Client: The target is endoribonuclease YbeY from Mycoplasmatota: MINHFDLKKVPPSIKEDFSEILKIINQCFSSHFKVKNNLFYELSFVSEKQSLQLNSSLRNKEYVADIISVCLWENAEIITPLLGEIFICSKKIAKDAIKYDVNFWYLLIRMIIHGLLHLLEFDHEQSDAYEYVTLTIQEQIVNKVIKTAKKKIWKNQELLSLLG

The starting nanobody is: QVQLVESGGGLVQAGGSLRLSCAASGYTLDHTVFGWFRQAPGKEREGVAAMINSDGFTLYADSVKGRFTISRDKGKNTVYLQMDSLKPEDTATYYCAAVGFSPGKKGSVHWGQGTQVTVSS

Backbone model:
């Protein structure tokens, strides 16, 4: 997994660690999905206004979304190297983290992984089985990312409290 | 063509145990997640347990954590659900599902026909 993003547009509060966390996410995804070719995605941070506009135009929804995925291979018979783009509203995620009493980094990591799973979902209809299995894969990857980040980047108490 | 066949259901008293089996045929299990689901009369079908085939990672519904265990024989096409400390509310038809993910191919869901579990008080 390879990604493109503008480091200058990363929110200052996460800028120090974000690039390395995203590398860990990409590595965990690549090991889970054993693909022949490198797969690319674009990642963009957006304002609440931009999130609302994208959600309205792409999904006909009238609320600020934490994450929006745009799959560029959705109508293709074969998955292309460019999967698509993920739009992240970090302000919405921060608000949800406070609302649900969840660590911000944990929630951000979960949302990115969720968005990537949606980019890898090709032409299949929703069903309860598919949703539950997708959640299982999501939680496995989240656990691997957090474990790796704890060893390589974060030795602080915040992530330790998330693990209990 | 993938086929899943559940077995091991039956009538059991509260506090008892059952082991469900799900025999899979017609494909390799690479890139597959197995799930057990259940549906009680008049209720929506719900996920009970899931296991990622490649490394054995599991996820359980809160209502069954500590009582149910999903497992698989390595090298065999059979998935199990060990159900311990059974309660009357566990009474349902239990379904096995296999969900395939593959880059460059459509995802797939295959269901078994179900096996009945009845827990008497």
């Amino acid at each position: 997994m390879i990604n493109h993003f503008d480091l200058k547009k990363v929110p200052p509060s996460i800028k120090e660690d974000f690039s390395e966390i995203l590398k860990i996410i990409n590595q965990c995804f690549s090991s889970h999905f054993k693909v022949k070719n490198n797969l690319f995605y674009e990642l963009s941070f957006v304002s609440e206004k931009q999130s609302l506009q994208l959600n309205s135009s792409l999904r006909n929804k009238e609320y600020v979304a934490d994450i929006i995925s745009v799959c560029l291979w959705e109508n293709a018979e074969i998955i292309t190297p460019l999967l698509g783009e993920i739009f992240i509203c970090s302000k919405k995620i921060a608000k949800d983290a406070i609302k649900y009493d969840v660590n911000f980094w944990y929630l951000l990591i979960r949302m990115i992984i969720h968005g990537l799973l949606h980019l890898l979902e090709f032409d299949h209809e929703q069903s309860d089985a598919y949703e539950y299995v997708t959640l299982t894969i999501q939680e496995q990857i989240v656990n691997k990312v957090i474990k790796t980040a704890k060893k390589k980047i974060w030795k602080n108490q915040e992530l330790l409290s998330l693990l209990g | 063509q993938v086929q899943l066949v559940e077995s091991g259901g039956g009538l059991v008293q509260a506090g008892g145990s059952l082991r469900l089996s799900c025999a899979a045929s017609g494909y390799t299990l690479d890139h597959t997640v197995f799930g057990w689901f259940r549906q009680a009369p008049g209720k929506e079908r719900e996920g009970v347990a899931a296991m990622i085939n490649s490394d054995g990672f599991t996820l359980y519904a809160d209502s069954v954590k500590g009582r149910f265990t999903i497992s698989r024989d390595k090298g065999k096409n059979t998935v199990y659900l060990q159900m311990d400390s059974l309660k009357p509310e566990d009474t349902a038809t239990y379904y096995c599902a296999a969900v395939g993910f593959s880059p460059g191919k459509k995802g797939s869901v295959h269901w078994g026909q179900g096996t009945q579990v009845t827990v008497s008080s």

Consultant: All structures and outcomes here come from computational predictions, not measurements.

Client: Numbering sequentially along each chain, what does the first trial, F101H in the binder's CDR3, do?

Consultant: Phe101 rests against the target's helical Tyr130, Val133 and Ile137. The variant is expected to be a weaker binder. It has no reliable pose, but histidine is probably too small and polar for this hydrophobic patch.

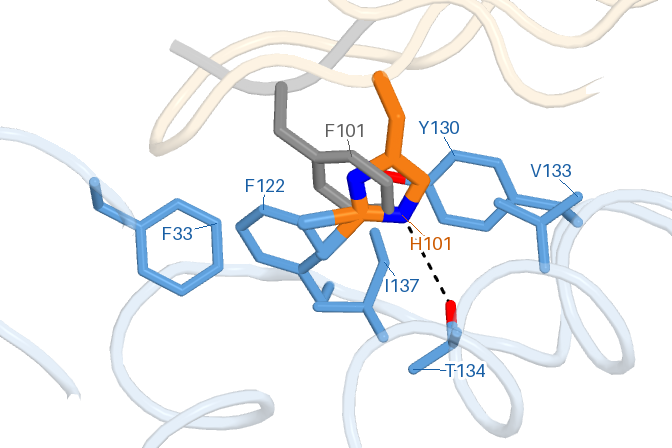
F101H near target Tyr130, Val133 and Ile137, with the old side chain gray, the new orange and target residues blue. Dashes in these pictures mark polar contacts in a single prediction; some don't hold up in repeat predictions, and the text doesn't count them.

Client: What about L59S with P103W?

Consultant: Leu59 in CDR2 touches target Leu135 and Thr136, while Pro103 in CDR3 grazes target Phe33 and Ile79. The pair comes out behind in the prediction, with no dependable placement. Either lost leucine packing or tryptophan's bulk could be responsible.

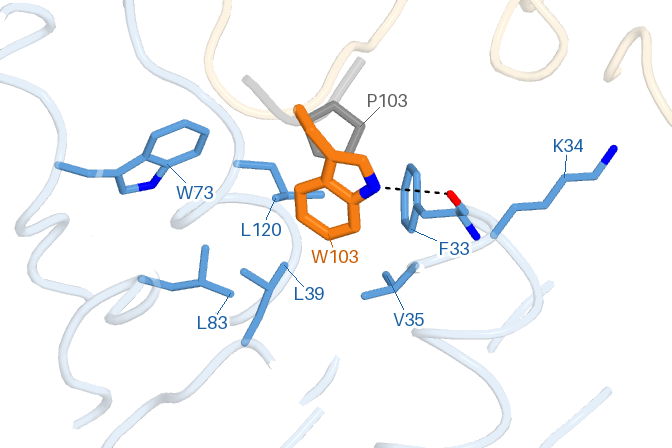
P103W near target Phe33, Trp73 and Leu120.

Client: And F57L with V109T?

Consultant: Phe57 in CDR2 lies across target Thr136, Glu139 and Gln140; Val109 in CDR3 meets target Ala129 and Tyr130. This design is expected to be a much weaker binder. Its contacts are uncertain. Both substitutions reduce nonpolar surface, so either may contribute.

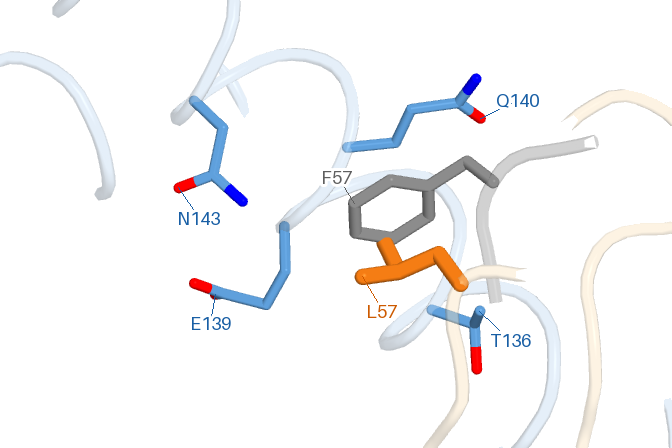
F57L beside target Thr136, Glu139 and Gln140.

Client: How does I52Y fare?

Consultant: Ile52 in CDR2 nestles among target His32, Thr136, Ile137 and Gln140. Tyrosine comes out far behind in the prediction. No convincing pose emerges, and the large ring plausibly crowds the helix.

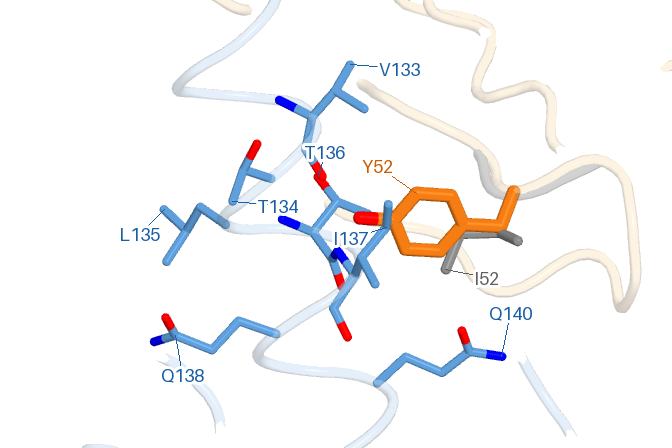
I52Y laid onto the earlier design's pose, near target Thr136, Ile137 and Gln140.

Client: What happens with G107Y?

Consultant: Gly107 in CDR3 has no consistent target contact. A weaker binder is expected, and its position is unresolved. The loop may need glycine's flexibility, though no contact establishes that.

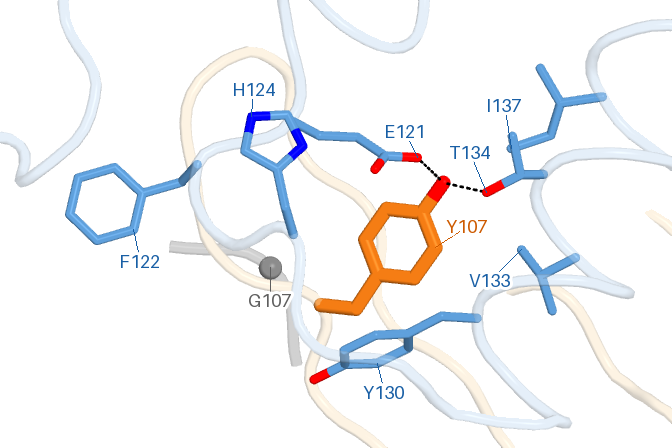
G107Y near target Phe122, His124 and Tyr130.

Client: What about I52M?

Consultant: This replaces the isoleucine between target His32 and the helix bearing Ile137. Methionine comes out behind in the prediction, without a trustworthy pose. Hydrophobicity alone seems insufficient; isoleucine's compact, branched shape may matter.

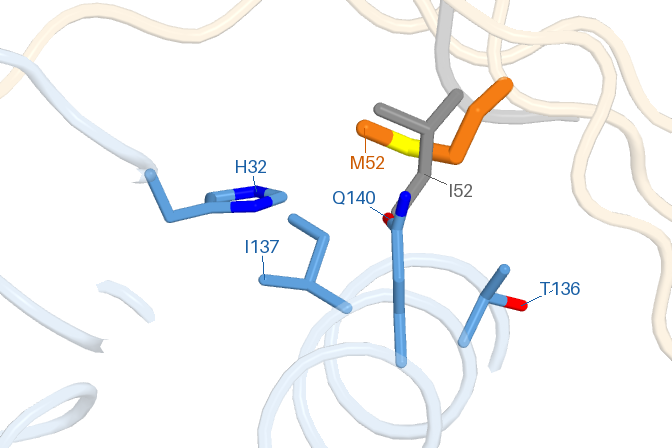
I52M among target His32, Thr136, Ile137 and Gln140.

Client: And I52Q?

Consultant: The same isoleucine also touches the target's polar Thr136 and Gln140. Glutamine is expected to give a weaker binder. Its contacts cannot be assigned, but partly burying an amide could be costly. The starting design remains the template, meaning the best so far.

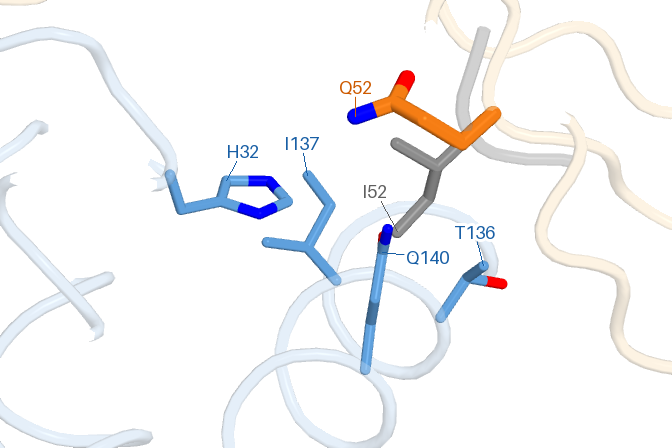
I52Q among target His32, Thr136, Ile137 and Gln140.

Client: What does F101Y do?

Consultant: It adds a hydroxyl to the ring touching target Tyr130, Val133 and Ile137. The variant comes out ahead in the prediction and becomes the template. Tyr101 hydrogen-bonds to target His32 and packs against Phe33, Phe122 and Ile137, probably gaining a polar anchor while keeping aromatic packing. Elsewhere, binder Leu59 reaches target Glu139, and binder Val33 loses target Ile137.

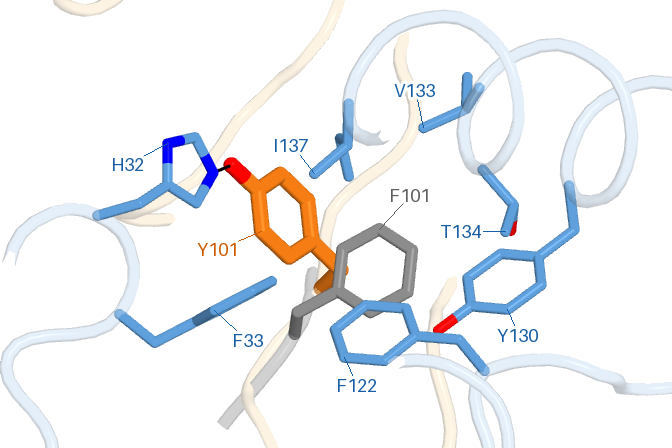
F101Y near target His32, Phe33, Phe122 and Ile137.

Client: How about G104M?

Consultant: Gly104 in CDR3 makes a backbone-to-backbone hydrogen bond with target Leu120. This variant is expected to be a stronger binder, and the substitution joins the template. Met104 keeps that bond and reaches the target's loop residues Trp73 and Leu83, likely covering hydrophobic surface that glycine cannot. Binder Val33 also regains target Ile137.

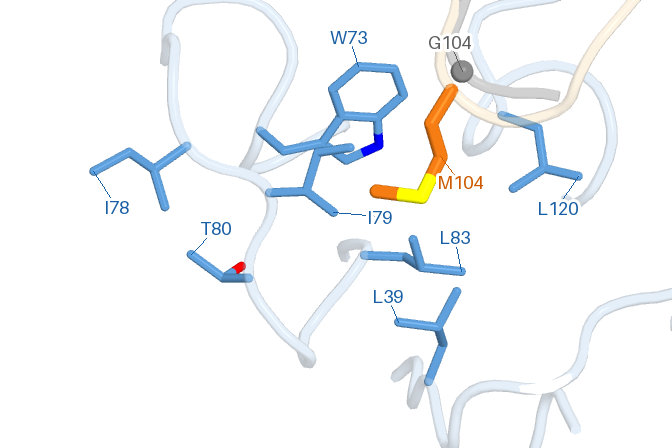
G104M near target Trp73, Leu83 and Leu120.

Client: And K106Y?

Consultant: Lys106 in CDR3 leans on target Gln126. The variant comes out about level in the prediction, so the template stays. Tyr106 meets target Tyr130, as does the backbone of binder Gly107 through a hydrogen bond, but binder Pro103 loses target Leu120. Gains and losses may cancel.

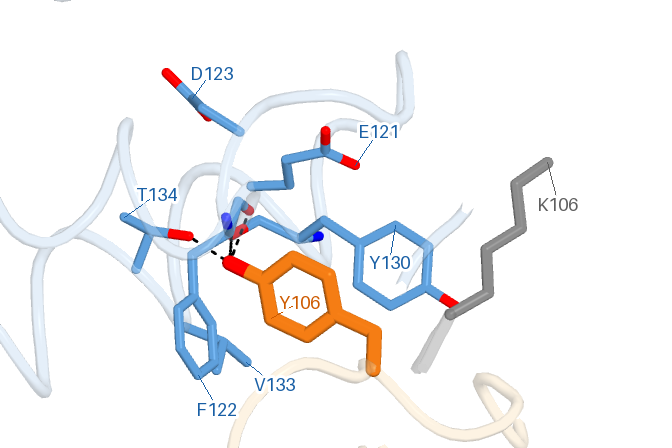
K106Y near target Phe122 and Tyr130, with the old binder laid onto the new pose.

Client: What does the F57I trial show?

Consultant: Phe57 covers target Thr136, Glu139 and Gln140. With isoleucine, a much weaker binder is expected. There is no reliable pose, but a branched side chain probably cannot reproduce the ring's broad contact with the helix.

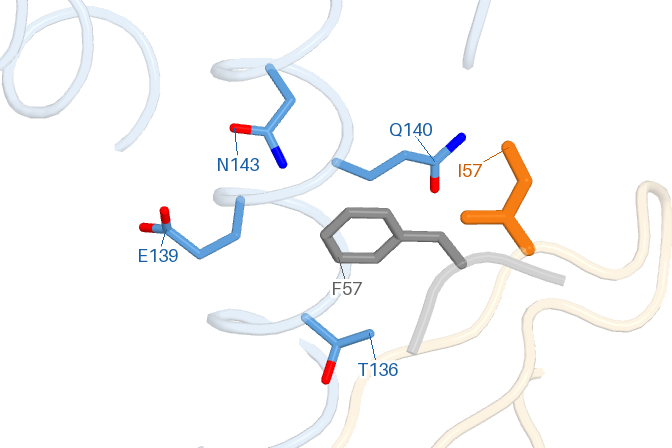
F57I beside target Thr136, Glu139, Gln140 and Asn143.

Client: And F57N?

Consultant: The ring's three target partners are all polar or charged. Asparagine comes out far behind in the prediction, with no settled placement. Their side-chain carbons may offer a packing surface that a short amide covers poorly.

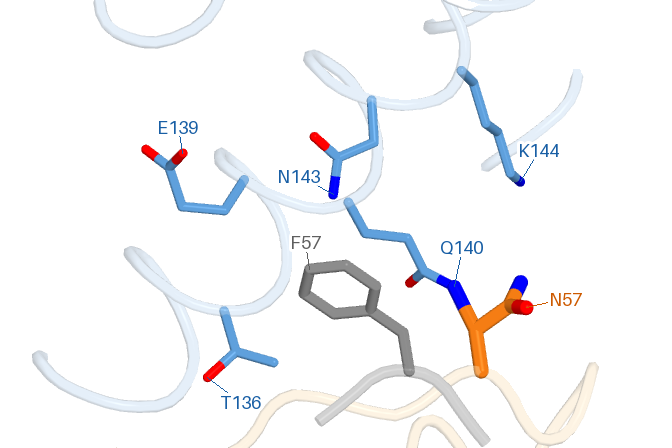
F57N beside target Glu139, Gln140 and Asn143.

Client: What if V33F accompanies F57N?

Consultant: Val33 in CDR1 touches target Val133 and Ile137, on the helix that binder Phe57 covers. The pair is expected to be a much weaker binder, and its contacts are unclear. F57N alone already falls far behind, so this shows only that V33F does not rescue it.

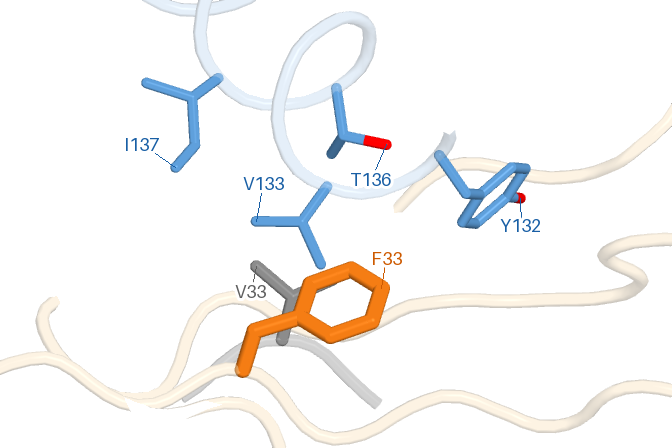
V33F near target Val133, Thr136 and Ile137.

Client: How does A50G fare?

Consultant: Ala50 in CDR2 sits against target Tyr132 and Thr136. Glycine comes out behind in the prediction. It only skims both, suggesting that the methyl group fills a useful space. Binder Leu59 gains a backbone hydrogen bond to target Tyr132, while binder Pro103 loses target Leu120.

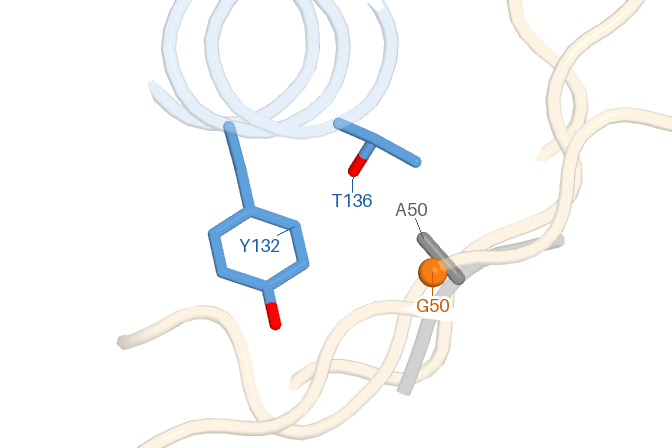
A50G beside target Tyr132 and Thr136.

Client: What about S102M?

Consultant: Ser102 in CDR3 just brushes target Phe122. Predicted binding is essentially unchanged, and the template keeps serine. Met102 finds no lasting partner, which probably explains the lack of benefit. Binder Pro103 again loses target Leu120.

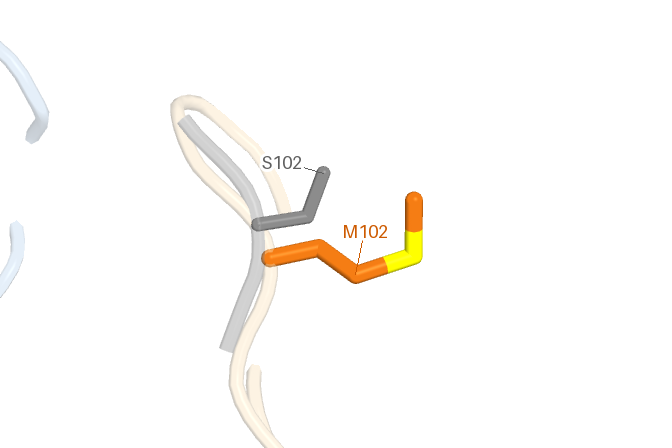
S102M, with no target residue close enough to draw.

Client: And F57Y?

Consultant: This adds a hydroxyl to the ring over target Thr136, Glu139 and Gln140. The variant is expected to be a weaker binder, though the drop is smaller than with isoleucine or asparagine. Tyr57 keeps Glu139 and Gln140 but loses Thr136, perhaps because the hydroxyl shifts the ring.

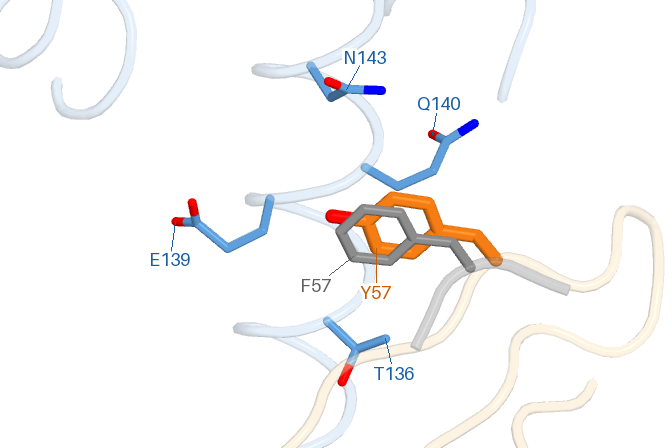
F57Y beside target Thr136, Glu139 and Gln140.

Client: What happens with L29S and V109E?

Consultant: Leu29 in CDR1 makes no regular target contact, and Val109 touches target Ala129. The pair comes out ahead in the prediction and is carried forward. Ser29 still has no partner, while Glu109 hydrogen-bonds to the target's loop residue Ser127. Binder His31 also meets target Phe33, and binder Leu59 gains a backbone hydrogen bond to target Tyr132. Glutamate's bond is a plausible cause, but neither substitution is tested alone.

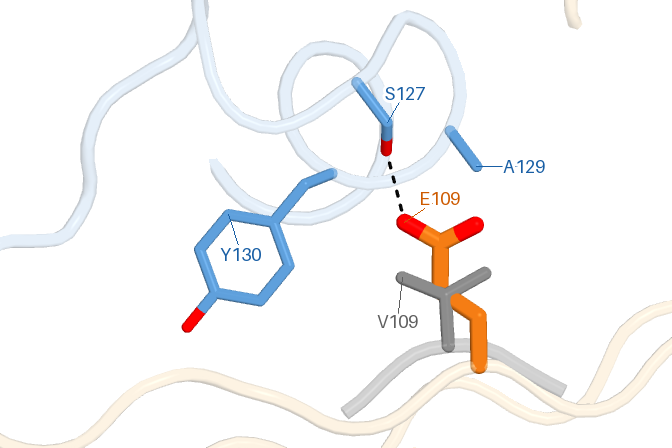
V109E near target Ser127, Ala129 and Tyr130.

Client: Which design is best overall?

Consultant: The one carrying L29S, F101Y, G104M and V109E, which has a confidently modelled interface and is expected to be a much stronger binder than the start: QVQLVESGGGLVQAGGSLRLSCAASGYTSDHTVFGWFRQAPGKEREGVAAMINSDGFTLYADSVKGRFTISRDKGKNTVYLQMDSLKPEDTATYYCAAVGYSPMKKGSEHWGQGTQVTVSS

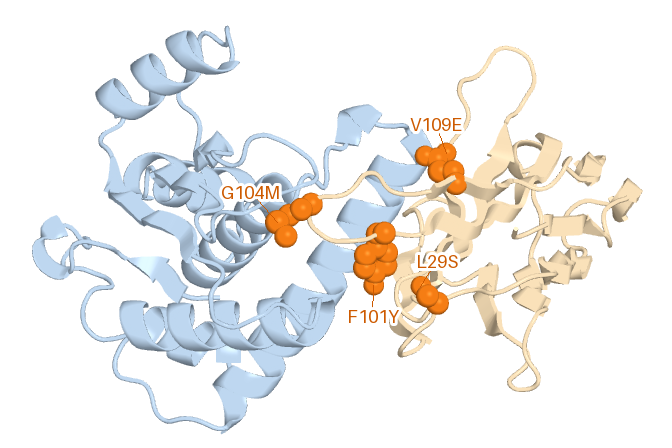
The final complex, with the target pale blue, the binder pale orange and side chains that differ from the start as orange spheres.

Client: So what does this target want from a binder?

Consultant: The predictions favor close packing along the target helix from Asp128 to Asn143, using the binder's small Ala50, branched Ile52 and aromatic Phe57. Binder Val33, Phe37, Leu59 and Val99 extend that surface. Binder Arg45 forms a salt bridge with target Asp128, and binder Asp55 hydrogen-bonds to target Gln140, though no trial varies either.

In CDR3, they favor tyrosine at 101, combining aromatic packing with a bond to target His32, and hydrophobic methionine at 104, reaching target Trp73 and Leu83. Glutamate at 109 is favored at least alongside Ser29.

They disfavor every tested replacement of binder Ile52 or Phe57, even similar ones, along with glycine at 50, histidine at 101 and tyrosine at 107.